# Tuning a minibinder against a Pseudomonadota transposase

The target is a Pseudomonadota protein annotated as "Transposase and inactivated derivatives", possibly just one domain of it.

Target sequence: MTSRGPYRRHSTPFKLQLCQDIRAGIIGRRDAQRSHNISANLIQLWLTQFDRGELTGEEAEASVIAEYEARIAALERKVGQLTMELDLAKKHLGCRPPTPAGHPS

Starting binder: MSRRTIRRRFRRPKRKLQFIKAKYRQLKSGVTFLLAKAKKNKEDDDDDDDDDDDDDDEIEEREDLLENVERMERFTEILLEEVERLLREL

Predicted starting complex, target first:
């Protein structure tokens, strides 16, 4: 019985050992995903960092977090853009409200 | 920052995208209906050489609006697909 999964913190020694095992052919990528409950994309990211020599501690961890934070920030910007476009489109559809030409005064 | 915290930060923009997508679909349906109605009214007109008619400008404006709404709906869908992909990566 194992309780491995995405809730486990991925230390740099763990990432290094996993990447080494994958490159040495000791474990397959699918087996690594299942055994540790890690996505294919995340394993690919770690392997890319490993091949570059970037899996050397907190710098590698910070790089992964910074990448996802940048993706969230870009996403939030696009949501704002879509919200503005939605508001403009609504205004265009309803841009014919009659303007009162004169006040009873 | 943990993966759990990052995954949680996708929740709000994902919810907003779902809402925006529904609104674009509603707007698309409304513009499509109004455009079809305007085109039908123009087809019943016996006078073919009315140039620079306000009705032609309105049809063109609504066609441009429809294209923009359709583009934005597709863009919203693409972003939702990207969010789902990123959540699977985490």
């Amino acid at each position: 019985m194992t309780s491995r999964g995405p809730y486990r913190r991925h230390s740099t020694p763990f990432k290094l050992q996993l990447c080494q095992d994958i490159r040495a052919g000791i474990i397959g990528r699918r087996d690594a995903q299942r055994s540790h409950n890690i996505s294919a994309n995340l394993i690919q990211l770690w392997l890319t960092q490993f091949d570059r020599g970037e899996l050397t501690g907190e710098e590698a961890e910070a790089s992964v977090i910074a990448e996802y934070e940048a993706r969230i920030a870009a996403l939030e910007r696009k949501v704002g853009q879509l919200t503005m476009e939605l508001d403009l489109a609504k205004k265009h559809l309803g841009c014919r409200p009659p303007t009162p030409a004169g006040h009873p005064s | 920052m943990s993966r759990r915290t990052i995954r949680r930060r996708f929740r709000r923009p994902k919810r907003k995208l779902q809402f925006i997508k529904a609104k674009y679909r509603q707007l698309k349906s409304g513009v499509t209906f109004l455009l079809a109605k305007a085109k039908k009214n123009k087809e019943d007109d016996d006078d073919d050489d009315d140039d620079d008619d306000d009705d032609d400008d309105e049809i063109e404006e609504r066609e441009d609006l429809l294209e923009n709404v359709e583009r934005m709906e597709r863009f919203t869908e693409i972003l939702l697909e990207e969010v789902e992909r990123l959540l699977r990566e985490l």

All structures and effects on binding here are computed, so read them as a model's plausible guesses rather than measurements.

## The binder's helices around target Leu82 to Leu93

Step 1 mutates the binder's Arg62 to Tyr, Leu65 to Arg, Glu89 to Met and Leu90 to Val, and predicted binding is far weaker. Originally, Leu65 in the second helix rests against target Ala89, His92 and Leu93, while Glu89 and Leu90 meet target Tyr68. Disturbing both ends of the interface may be too much, but the variant cannot be placed reliably, so the cause stays open. The start remains the working design.

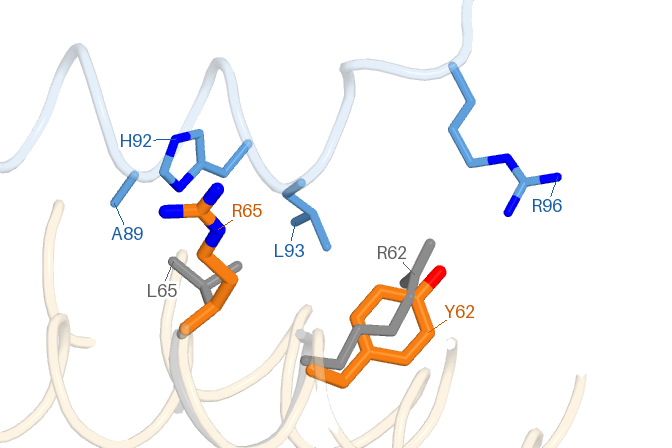
Leu65 to Arg and Arg62 to Tyr, overlaid on the earlier pose near target Ala89, His92, Leu93 and Arg96, with old side chains gray, new ones orange and target residues blue. Dashes in these pictures mark polar contacts in a single prediction; the discussion ignores those that don't recur across predictions.

Step 2 takes Tyr24 to Phe, Val31 to Thr and Met72 to Lys, and predicted affinity is higher. In the first helix, Phe24 gives up tyrosine's hydrogen bonding to the target backbone but lies against target Glu85 and Leu86. Thr31 only grazes target Leu93. Lys72 keeps methionine's contacts with target Leu82 and Glu85 and adds a salt bridge to that glutamate. A greasy stem with a charged tip plausibly suits this spot, though no mutation is tested alone. All three carry forward.

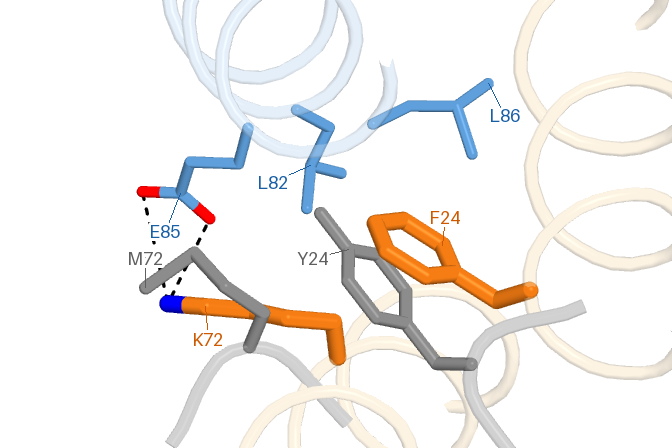
Tyr24 to Phe and Met72 to Lys beside target Leu82, Glu85 and Leu86.

Step 3 changes Leu17 to Phe, Arg62 to His and Leu65 to Ser, giving much weaker predicted binding. Leu17 had touched target Val79, and Leu65 the patch around target Leu93, which serine could hardly cover. With no trustworthy model of the complex, that explanation is tentative, and the set is dropped.

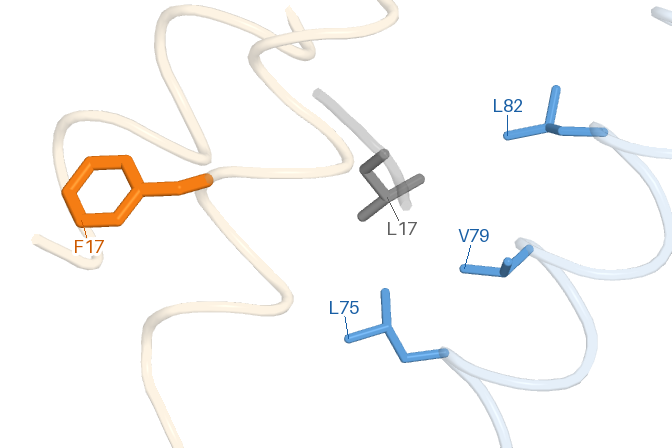
Leu17 to Phe, overlaid on the earlier pose near target Leu75, Val79 and Leu82.

Step 4 combines Pro13 to Ile, Leu17 to Phe, Leu27 to Val and Arg62 to His, and predicted binding is stronger. Where proline hardly reached the target, Ile13 meets its Ile72, Leu75 and Glu76, and removing a proline should also steady the helix. Phe17 extends beyond target Val79 to Leu75, Lys78 and Leu82. Val27 trades target Lys90 for Leu93, and His62 removes a positive charge near target Arg96.

Fuller coverage of the hydrophobic stripe probably helps, and Phe17 and His62 evidently do not explain step 3 by themselves. All four join the working design.

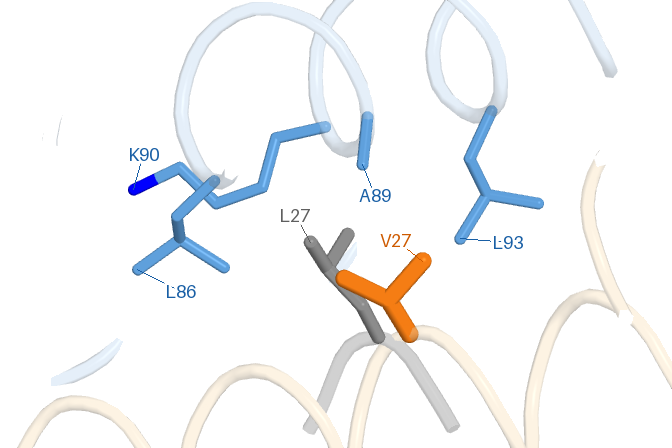
Leu27 to Val among target Leu86, Ala89, Lys90 and Leu93.

## The hydrophobic stripe and its charged edges

Step 5 brings Phe10 to Leu, Thr76 to His and Val83 to Pro, and predicted affinity falls. Leu10 keeps target Ile72 but loses Tyr68 and Leu75. Pro83 also loosens from target Leu75 and may distort the second helix, while His76 still meets target Leu82. Thinner packing could explain the loss, and the mutations are discarded.

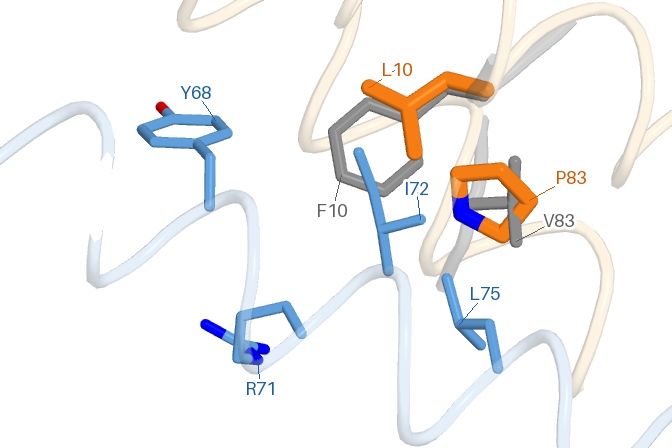
Phe10 to Leu and Val83 to Pro around target Tyr68, Arg71, Ile72 and Leu75.

In step 6, Arg9 to Asn, Glu61 to Asp, Leu65 to Gly and Phe75 to Glu leave predicted binding about the same. Asn9 loses the salt bridge to target Glu76, but binder Arg12 picks it up. Glu75 exchanges phenylalanine's packing for a salt bridge to target Lys78. Gly65 leaves the target altogether, so leucine is not indispensable there, which weakens the case against Ser65. The working design stands.

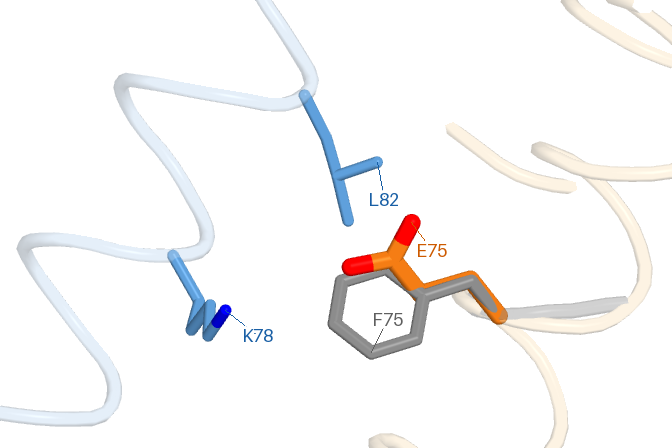
Phe75 to Glu near target Lys78 and Leu82, with the old binder overlaid on the new pose.

Step 7 mutates Lys23 to Glu, Asn41 to Arg and Phe75 to Glu, with little change in predicted affinity. Glu23 still touches target Leu86 and now pairs with Lys90. Glu75 again pairs with target Lys78, but binder positions 75 and 76 lose target Leu82, and position 41 stays off the interface. The new salt bridges may merely offset lost packing, and nothing is kept.

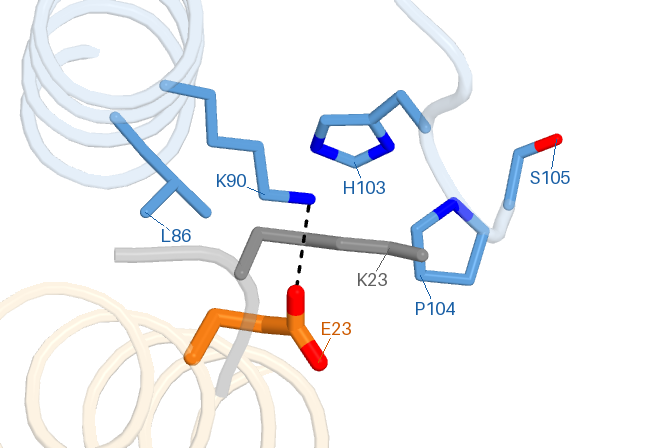
Lys23 to Glu with target Leu86, Lys90 and His103 to Ser105.

Step 8 changes Ile6 to Val, Phe10 to Met, Arg12 to Asn and Val27 to Gln, and predicted binding weakens. Val6 preserves isoleucine's contacts, and position 12 has none either way. Met10 holds only target Ile72, losing Tyr68 and Leu75. Gln27 gives up target Ala89 while hydrogen bonding to the target's Leu86 backbone. The missing ring at position 10 is a reasonable suspect, though not isolated, and the set is dropped.

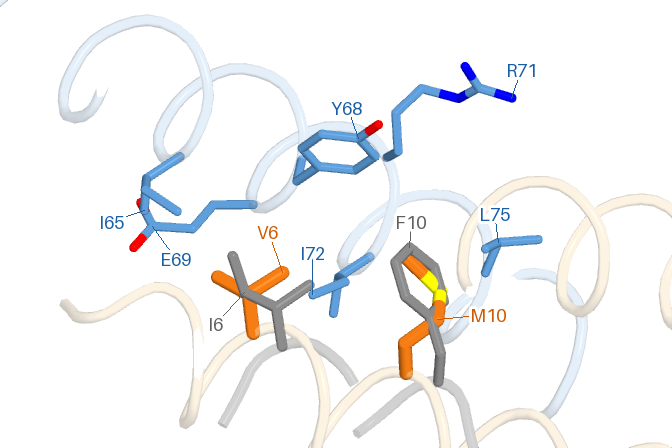
Ile6 to Val and Phe10 to Met along the target from Ile65 to Leu75.

Step 9 introduces Phe10 to Met, Lys23 to Ile, His62 to Glu and Thr76 to Leu, and predicted affinity is far lower. Met10 may again leave target Tyr68 uncovered, and the replaced Lys23 and Thr76 had touched target Leu86 and Leu82. No dependable arrangement emerges to explain so large a drop. The working design stays.

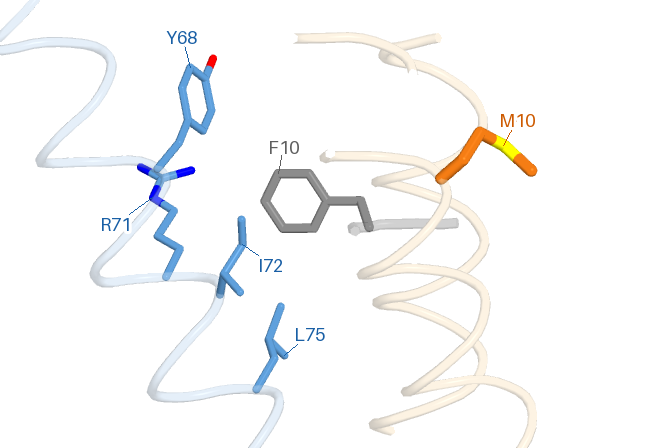
Phe10 to Met, overlaid on the earlier pose near target Tyr68, Arg71, Ile72 and Leu75.

## The rim of the interface

For step 10, Phe19 to Tyr, Glu58 to Phe and Glu61 to Ser, predicted binding is essentially unchanged. None of the original side chains holds the target consistently. Ser61 gains a hydrogen bond to target His92 and Phe58 brushes Pro97, while binder Thr76 loses target Leu82. Such peripheral gains seem to be worth little, and they are not adopted.

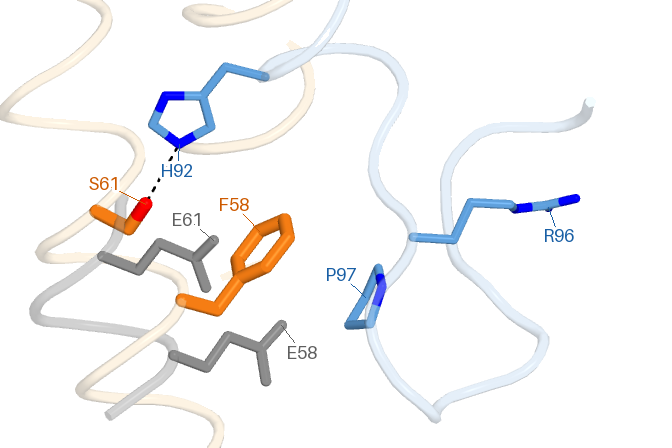
Glu58 to Phe and Glu61 to Ser near target His92, Arg96 and Pro97.

Step 11 takes Arg9 to Tyr, Ile13 to Thr, Lys23 to Arg and Leu34 to Met, and predicted affinity holds level. Thr13 swaps hydrophobic packing for a hydrogen bond to target Glu76, whose salt bridge passes from binder position 9 to Lys16. Arg23 sits near the like-charged target Lys90, and Met34 keeps target Leu93. Polar contacts may compensate for the lost packing, but nothing carries forward.

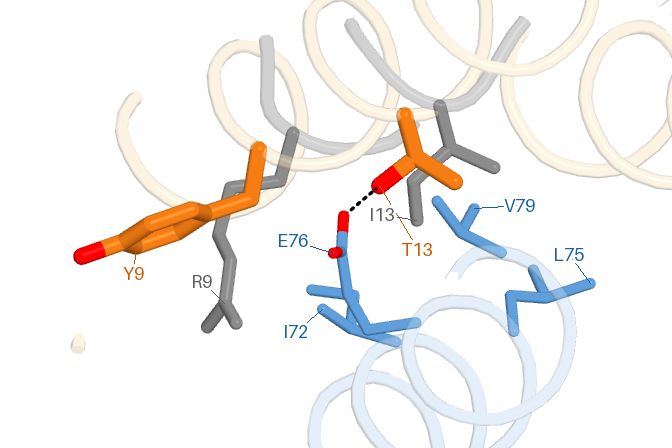
Ile13 to Thr and Arg9 to Tyr beside target Ile72, Leu75, Glu76 and Val79.

Step 12 mutates Arg4 to Ala, Phe19 to Tyr and Gly30 to Glu, and predicted binding hardly moves. Positions 4 and 19 remain outside the interface. Glu30 reaches target Leu93 more fully than glycine did, but binder Val27 loses target Ala89, perhaps an even trade. The working design is retained.

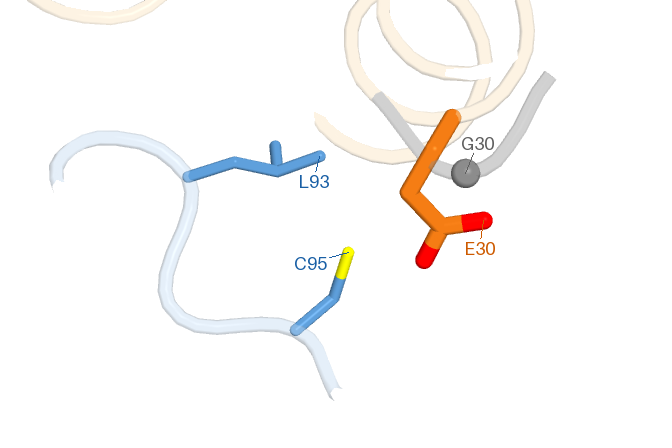
Gly30 to Glu near target Leu93 and Cys95.

## Around target Tyr68 and Arg71

Step 13 changes Phe10 to Asn, Leu34 to Phe, Leu86 to Arg and Leu90 to Tyr, and predicted binding is much weaker. Binder Phe10 and Leu90 had both covered target Tyr68, and binder Leu86 lay against target Arg71. A small polar group at 10 and a like charge at 86 could both hurt, but the complex is too uncertain to check. The set is discarded.

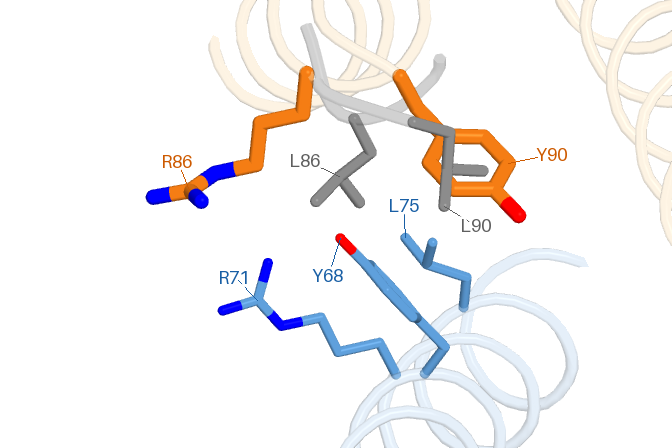
Leu90 to Tyr and Leu86 to Arg, overlaid on the earlier pose near target Tyr68, Arg71 and Leu75.

With step 14, Phe10 to Leu, Lys16 to Ser, Glu58 to Phe and Thr76 to Asn, predicted affinity is about the same. Ser16 and Asn76 keep target Val79 and Leu82 respectively. Leu10 loses target Leu75 but this time retains Tyr68 alongside Ile72. Leucine can therefore serve, perhaps provided Tyr68 stays covered, which shifts some suspicion in step 5 toward Pro83 or His76. Nothing is adopted.

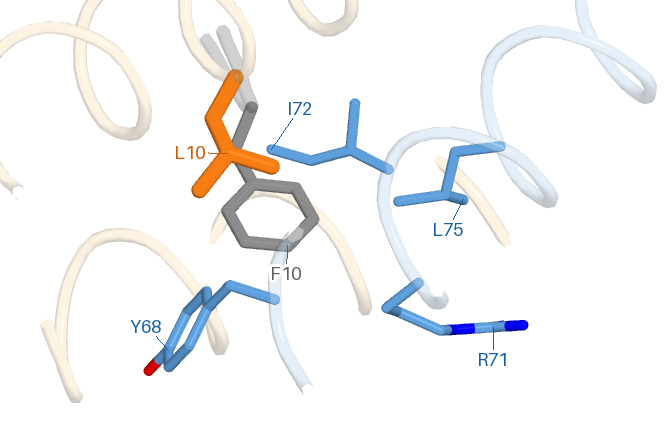
Phe10 to Leu among target Tyr68, Arg71, Ile72 and Leu75.

Step 15 brings Met1 to Tyr, Leu34 to Glu and Leu86 to Glu, with no clear shift in predicted binding. Tyr1 lets go of target Glu69, which binder Arg9 now pairs with, and Glu34 still touches target Leu93. Glu86 turns leucine's contact with target Arg71 into a salt bridge, consistent with charge mattering in step 13. The working design stands.

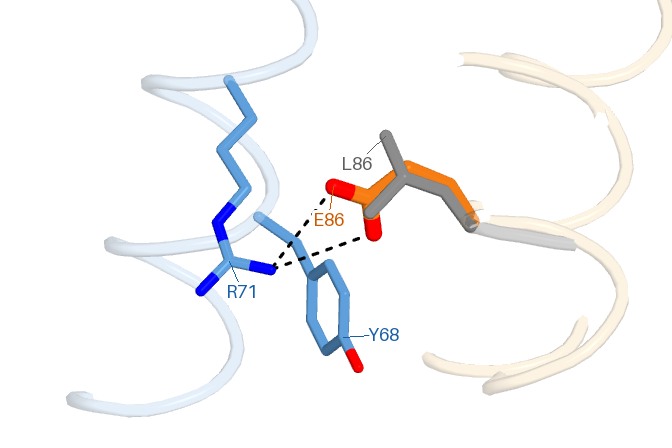
Leu86 to Glu near target Tyr68 and Arg71, with the old binder overlaid on the new pose.

Step 16 mutates Phe19 to Leu, Leu86 to Ile and Leu90 to Ile, and predicted affinity stays similar. Ile86 moves from target Arg71 to Tyr68, Ile90 keeps that tyrosine, and Leu19 is off the interface. These conservative swaps apparently preserve enough packing, but they are not kept.

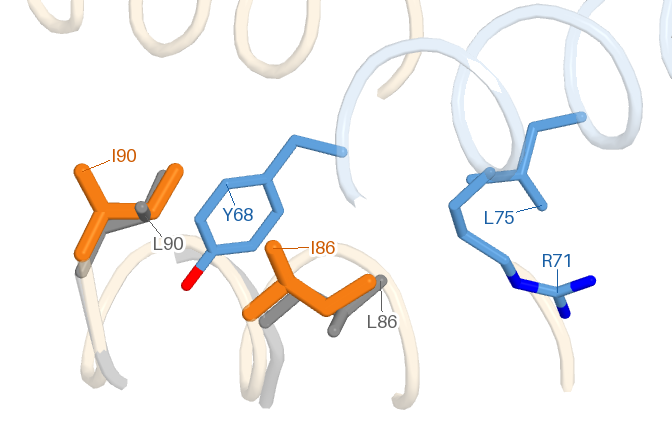
Leu86 to Ile and Leu90 to Ile beside target Tyr68, Arg71 and Leu75.

## What this target wants from a binder

The best design comes from step 4 and includes the step 2 mutations. Its predicted binding is far stronger than the start's, with a confidently modelled interface.

Final binder: MSRRTIRRRFRRIKRKFQFIKAKFRQVKSGTTFLLAKAKKNKEDDDDDDDDDDDDDDEIEEHEDLLENVERKERFTEILLEEVERLLREL

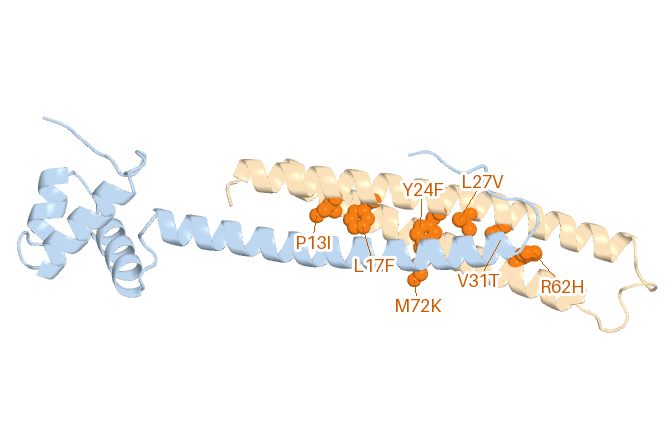
The whole final complex, with the target pale blue, the binder pale orange and side chains that differ from the start as orange spheres.

The predictions favor continuous hydrophobic cover along the target's helical stripe from Ile65 to Leu93. Binder Ile6, Phe10, Ile13, Phe17, Ile20, Phe24 and Val27 supply most of it, supported by Leu79, Val83 and Leu90 opposite them. Position 10 appears to need a large hydrophobe that reaches target Tyr68, whereas positions 13, 34, 65 and 75 can accept smaller or polar residues in the combinations tried.

At the edges, the predictions favor complementary charge, as with binder Lys72 against target Glu85, though further salt bridges bring no clear gain. Likely things to avoid are proline within the contacting helices, methionine or asparagine at binder position 10, and a positive charge facing target Arg71. Because every step changes several residues, each of these preferences remains an inference.